# Reshaping a minibinder against Enhancer of rudimentary homolog

The target was Enhancer of rudimentary homolog from an oomycete, possibly a single domain of the protein: MAEFRQAKHTIILVQYTRDPNSRTYLDFESVNGGMDGVVKMYEAKLKQLNPSMKNITYDIQDLYTYIDSLTDLSALVLDLETKTYLPCGKEWIKKKVFQVLKNQAG

The starting design was a minibinder of 69 residues: SLRRRLRRAVRRLRRILRFLKRRLGEAARVEGELTVERTPDGATATLRIEIRQRNGQRFSYTFVRTVPQ

The predicted pose of the binder on its target:
């Protein structure tokens, strides 16, 4: 549903660690793109920690723990009706990521 | 060198500001203040960004790049 209907510009603002140098942004054309980006951040971390791992597996609680471990994580999502960016925090992101992953699993 | 690395860091911060101005600029006014501070161990460049939306909301974000001597 809806993921092909309209592009909602989504910027992910992240600080990976307490080191301010780790603060950056990621740019996406849609909410689903942004949420997939967050999943990919976690999966890249897992591959870095386990470089011989052929298949990446994890449960949703591991992903939530990862999100909570980030010094900061938020999203700015364009609302096309009001033409303003909605600020979205970690709890919103967790819910949306779960929805994206659930839809991908079928 | 410190000067080359600092110039590169400042350039990265300015690209962030230009990008945000371009991507958000139809919906919001984006302003940035870039400062550089020399420290005993090198230098720190700080970009403070304020985003003012048409509905009156304001957001602030800070990006920092520290370079060693």
């Amino acid at each position: 549903m809806a993921e092909f209907r309209q592009a909602k510009h989504t910027i992910i603002l992240v600080q990976y660690t307490r080191d301010p140098n780790s603060r950056t942004y990621l740019d996406f054309e849609s909410v689903n793109g942004g949420m997939d980006g967050v999943v990919k951040m976690y999966e890249a971390k897992l591959k870095q920690l386990n470089p011989s791992m052929k298949n990446i597996t994890y449960d949703i609680q591991d992903l939530y723990t990862y999100i909570d471990s980030l010094t900061d994580l938020s999203a700015l999502v364009l609302d096309l009706e009001t033409k303003t960016y909605l600020p979205c925090g970690k709890e919103w992101i967790k819910k949306k990521v779960f929805q994206v992953l659930k839809n991908q699993a079928g | 060198s410190l000067r080359r690395r600092l110039r590169r860091a400042v350039r990265r911060l300015r690209r962030i500001l230009r990008f945000l101005k371009r991507r958000l600029g139809e919906a919001a006014r984006v302003e940035g203040e870039l400062t550089v501070e020399r420290t005993p161990d090198g230098a720190t460049a700080t970009l403070r960004i304020e985003i003012r939306q048409r509905n009156g909301q304001r957001f602030s974000y800070t990006f920092v790049r520290t370079v060693p001597q």

The site lay mostly on the target's β-strands. Target residues I11, L13, Y25, L76 and Y85 offered a largely hydrophobic surface, with H9, D27 and E29 forming a polar patch and the stretch from P20 to T24 running along one edge. The binder met this surface with its first helix and its second and third strands.

All structures here were computed, and each outcome reflects a predicted score for the interface rather than a measured affinity. At each step, a script made a substitution in the best design so far, called the baseline.

## The helix and positions outside the interface

Step 1 was L24->M, in the binder's helix, where the leucine had rested against target I11 and Y85. The modelled interface improved, and this design became the baseline. Methionine touched the same two residues, so the gain probably came from fit: its unbranched, flexible chain may have settled between them more easily while remaining hydrophobic.

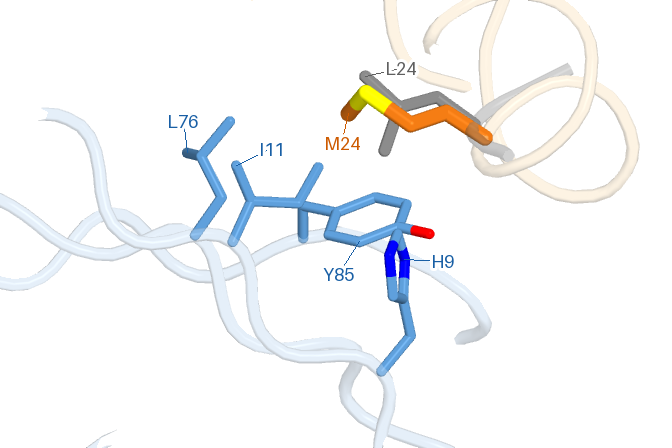
Binder L24->M, with the old side chain in gray, the new one in orange, and target H9, I11, L76 and Y85 in blue. Throughout, dashed lines are the polar contacts of just the one model drawn; the text goes by what most predictions agree on, which may be fewer bonds.

Step 2, K21->R, changed a lysine on the same helix that had no stable contact with the target. Predicted binding was essentially unchanged, and the baseline kept K21. Arginine found no partner either, so exchanging one positive side chain for another probably made little difference to the target.

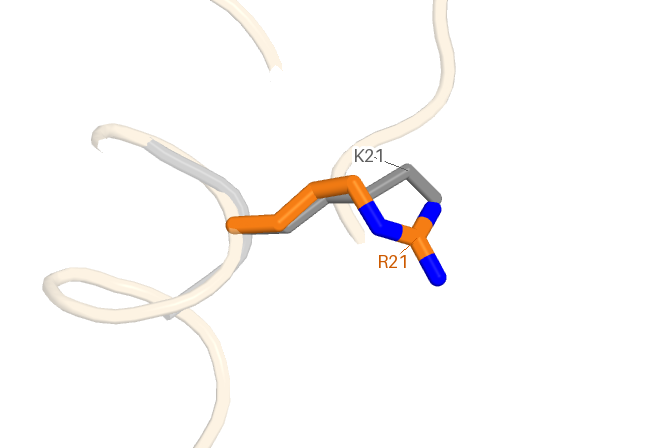
Binder K21->R, with no target residue near enough to be shown.

Step 3 reversed a charge on the binder's second strand with R48->D. The arginine had made no lasting contact with the target. The variant scored about level with the baseline and was not kept. Aspartate also stayed clear of the target, which may explain why the reversal mattered so little in this design.

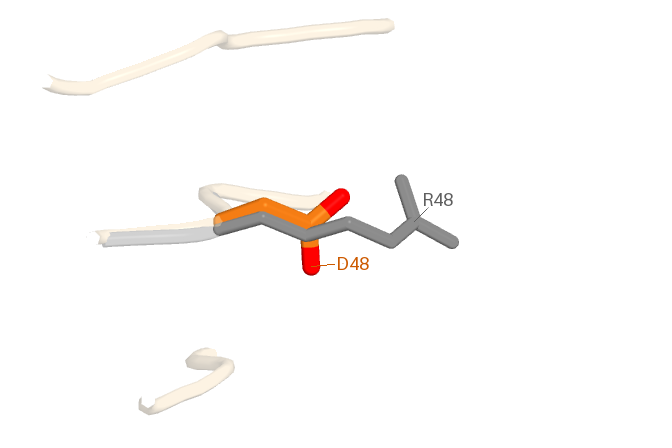
Binder R48->D, with no target residue within drawing distance.

Step 4, M24->F, put an aromatic ring in place of the binder methionine lying against target I11 and Y85. It underperformed in silico, so M24 stayed. Phenylalanine still touched target Y85 but traded I11 for L76. Next door, binder R23 gained packing against target D27 and lost a backbone hydrogen bond to target Y85. The rigid, bulkier ring probably could not sit where methionine had, and disturbed its neighbor.

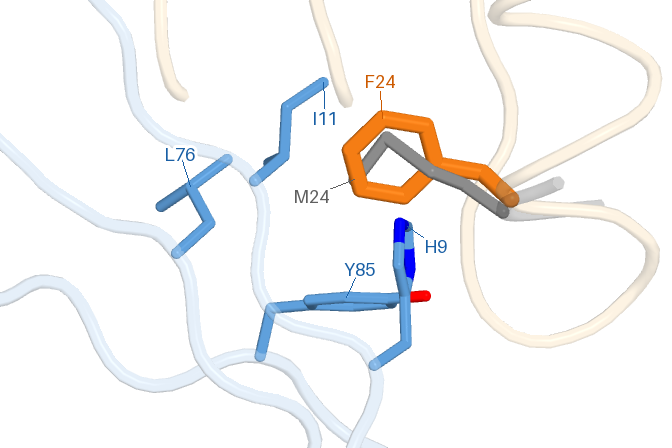
Binder M24->F among target H9, I11, L76 and Y85.

Step 5 was R23->Q in the binder's helix. This arginine had formed salt bridges with target D27 and E29, packed against and hydrogen-bonded to target H9, and made a backbone hydrogen bond to target Y85. Predicted binding was sharply reduced, and the substitution was discarded. Glutamine kept the H9 packing and the backbone bond, but lost both salt bridges and the hydrogen bond to H9. A shorter, neutral side chain apparently could not replace a long, positive one beside this acidic patch.

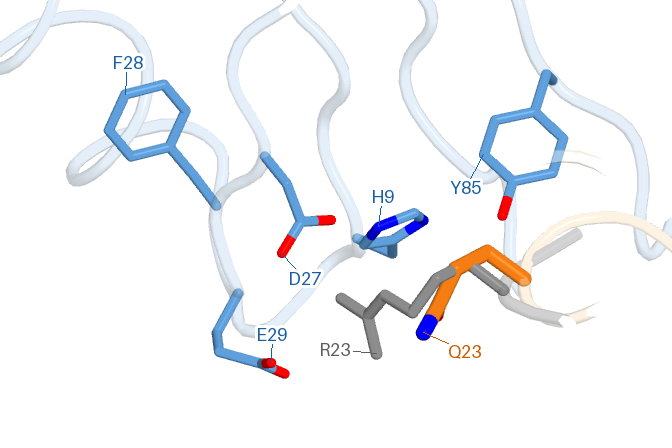
Binder R23->Q beside target H9, D27, F28, E29 and Y85.

## The second and third strands

Step 6, Q53->T, altered a glutamine on the binder's second strand that had lain against target T84 and Y85 and hydrogen-bonded to the Y85 backbone. The modelled interface deteriorated badly, and Q53 was retained. Threonine touched only T84. Although it is also polar, it is short and branches close to the backbone, so it probably could not reach Y85.

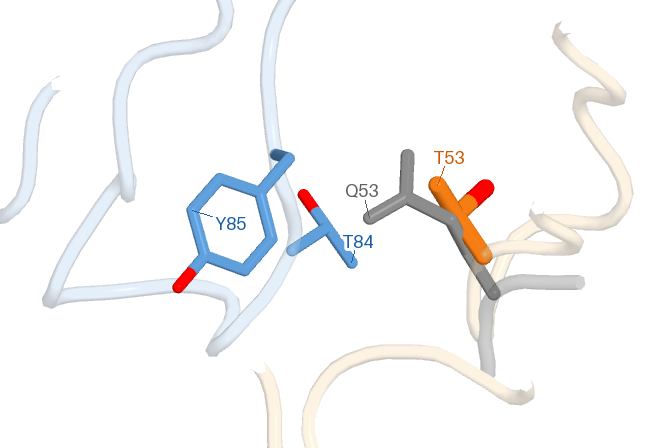
Binder Q53->T next to target T84 and Y85.

Step 7 made the substitution T62->D on the binder's third strand, where threonine had formed a backbone hydrogen bond to target R23. The variant outperformed the baseline in silico and replaced it, carrying M24 and D62 forward. The backbone bond persisted, while neighboring binder Y61 shifted its packing from target L76 to target R23. A negative charge near that arginine may have helped, although no salt bridge appeared in this model.

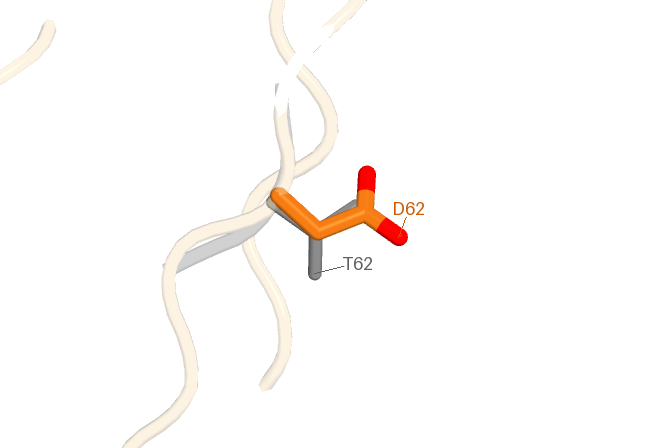
Binder T62->D, with no target residue close enough to be drawn.

## The helix core and the loop after the second strand

Step 8, M24->Q, introduced an amide where the binder's methionine had packed against target I11 and Y85. The result was far inferior by the score, and M24 remained. The binder could no longer be placed on the target with confidence, leaving no reliable contacts to interpret. Glutamine is close to methionine in size, so the likely problem was burying a polar group against a hydrophobic surface.

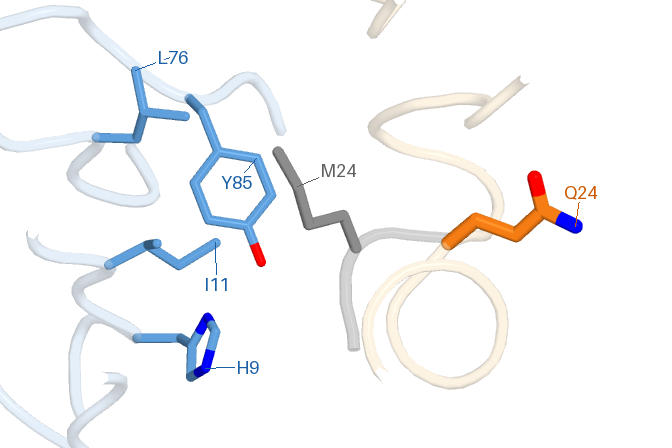
Binder M24->Q with target H9, I11, L76 and Y85.

Step 9 was R54->S, in a binder loop where the arginine had only grazed target K83. Predicted binding held about steady, and the baseline stayed as it was. Serine brushed target T82, K83 and T84 just as lightly. Neither side chain seemed to contribute much at this rim of the site.

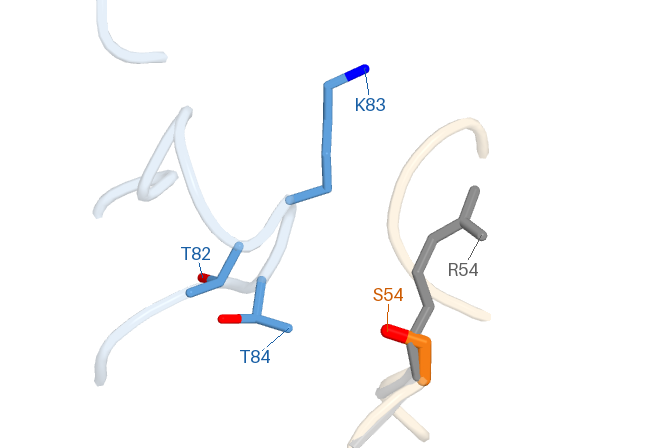
Binder R54->S near target T82, K83 and T84.

Step 10, L20->V, shortened a residue of the binder's helix that had leaned on target Y25. It underperformed in silico by a wide margin and was dropped. Valine made no consistent contact with the target, and binder Y61 moved from target R23 back to target L76. Being hydrophobic was apparently not enough here: the position seemed to need leucine's extra reach, and valine is also less favorable in a helix.

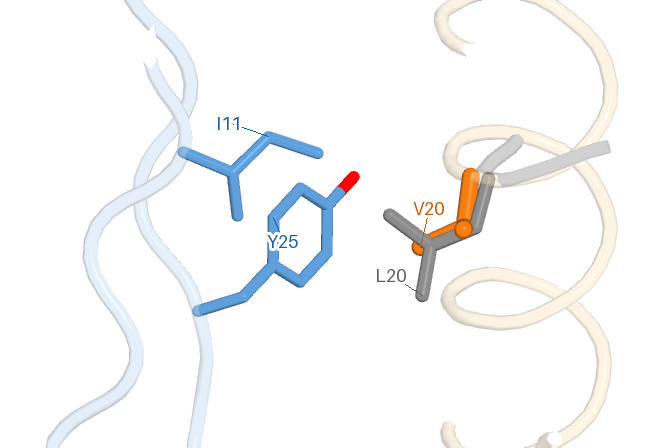
Binder L20->V alongside target I11 and Y25.

## Charges and polar groups on the strands

Step 11, D62->R, reversed the charge of the binder residue whose backbone bonded to target R23. Predicted binding was reduced, so D62 stayed. The backbone bond survived, but binder Y61 again left target R23 for target L76. Because threonine, aspartate and arginine all made that bond, the differences probably arose from their side chains, with a negative charge best suited to the nearby target arginine.

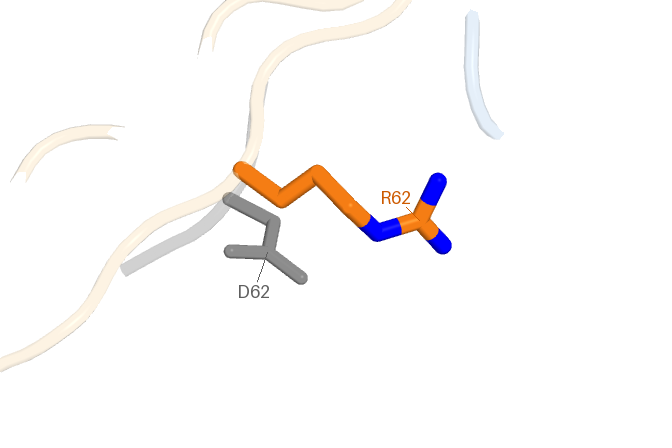
Binder D62->R, with no target residue near enough to appear.

Step 12 repeated R48->D, now in a binder carrying D62. As before, R48 had no persistent contact with the target. The variant was superior by the score and became the baseline, with M24, D48 and D62. D48 did not engage the target itself, but binder D62 gained a salt bridge with target R23, binder R65 packed against target N21, and binder T66 against target P20.

The only sequence difference from step 3 was at binder position 62, so the effect appeared to depend on that residue. Perhaps R48 had competed for D62 within the binder, and removing it freed the aspartate to face the target, though the contacts did not establish this.

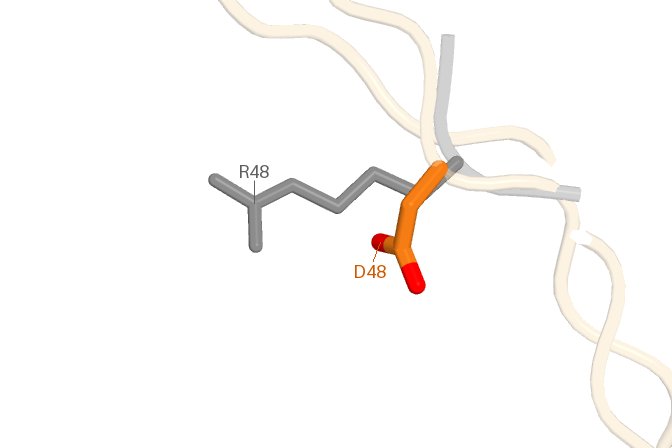
Binder R48->D, without any target residue in drawing range.

Step 13, Q53->Y, placed an aromatic residue where the binder's glutamine had touched target T84 and Y85 and bonded to the Y85 backbone. Predicted binding fell steeply, and the baseline kept Q53. Tyrosine preserved those local contacts, but binder R65 and T66 lost their packing against target N21 and P20. The local contacts did not explain the drop; the larger ring may have shifted the binder enough to loosen its third strand.

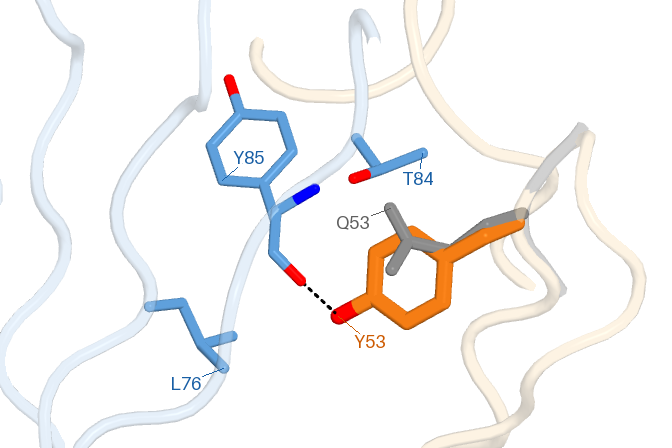
Binder Q53->Y beside target L76, T84 and Y85.

## Packing along the third strand and the helix

Step 14, F59->Y, added a hydroxyl to a ring on the binder's third strand that had rested on target P87. The two designs were comparable by the score, so F59 remained. Tyrosine kept the P87 contact and also reached target L76. There seemed to be room for the hydroxyl, but the added contact brought no clear benefit.

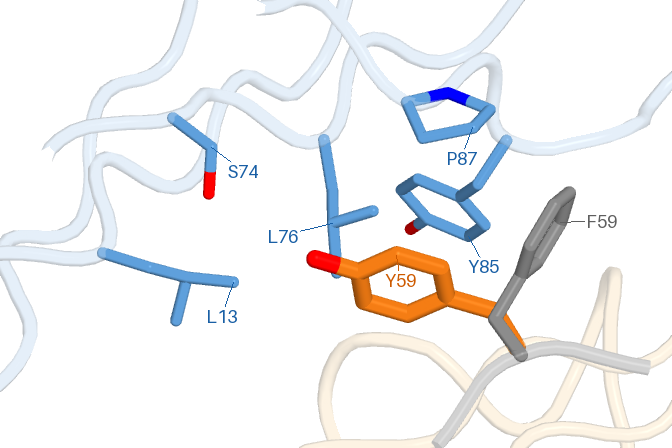
Binder F59->Y among target L13, S74, L76, Y85 and P87.

Step 15 was M24->H, replacing the binder methionine that sat against target I11 and Y85. It underperformed severely in silico and was set aside. As with glutamine, the prediction gave no trustworthy arrangement of the complex. Histidine is both polar and rigid, so it plausibly combined the drawbacks of glutamine and phenylalanine at this position.

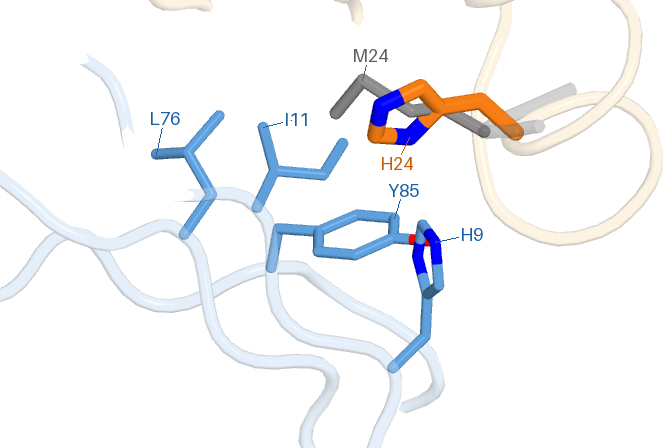
Binder M24->H with target H9, I11, L76 and Y85.

Step 16, F63->Y, added a hydroxyl to the binder ring lying against target R23, T24 and Y25. The modelled interface deteriorated greatly, and F63 was kept. Tyrosine still touched target R23 and T24 but lost Y25. Binder Y61 gave up its packing and hydrogen bond with target R23 and moved to target L76, while binder D62 lost its salt bridge. The hydroxyl probably did not fit, displacing the ring and unsettling the network around the target's arginine.

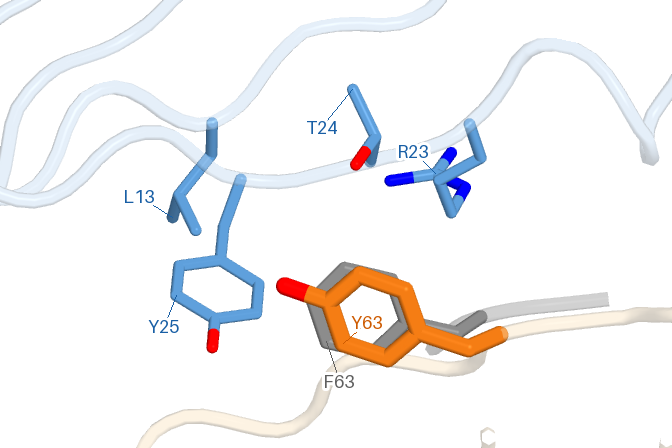
Binder F63->Y next to target L13, R23, T24 and Y25.

## The whole interface

The best design came from step 12 and combined L24->M, R48->D and T62->D: SLRRRLRRAVRRLRRILRFLKRRMGEAARVEGELTVERTPDGATATLDIEIRQRNGQRFSYDFVRTVPQ

It far outperformed the starting design in silico, and its interface was predicted with confidence.

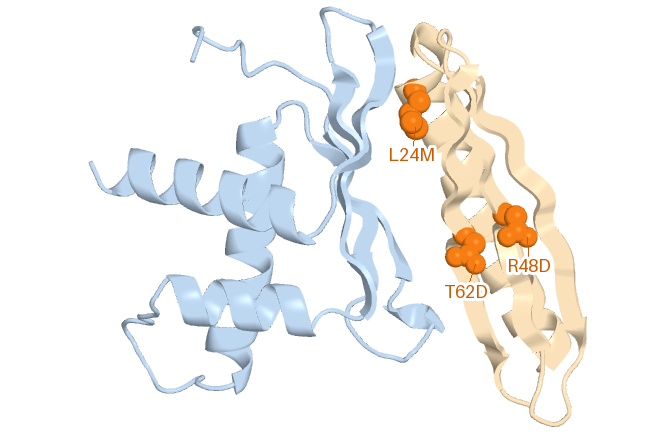
The final complex, with the target in pale blue, the binder in pale orange, and the side chains changed by L24->M, R48->D and T62->D as orange spheres.

On the binder's helix, the predictions favored a flexible hydrophobic side chain at position 24 against target I11 and Y85, with methionine ahead of leucine and phenylalanine, and far ahead of glutamine and histidine. They also favored leucine's reach at position 20 toward target Y25, and a long, positive arginine at position 23 facing target H9, D27 and E29. Binder I16, F19 and A27 added packing but were not varied.

On the binder's strands, the predictions favored glutamine at 53 to meet the backbone of target Y85, and phenylalanine at 63 against target R23, T24 and Y25. Aspartate at 62 joined binder Y61 in engaging target R23, and did best with aspartate at 48, while binder V64 to T66 extended the interface to target P20 and N21. Binder positions 21, 54 and 59 tolerated the substitutions tried.

The predictions argued against polar or aromatic residues at binder position 24, a shorter side chain at 20, loss of the charge at 23, a much shorter or bulkier residue at 53, a positive charge at 62, and a hydroxyl on the ring at 63. Overall, they favored closely fitted hydrophobic side chains over the target's strands, flanked by charges complementary to the target's own.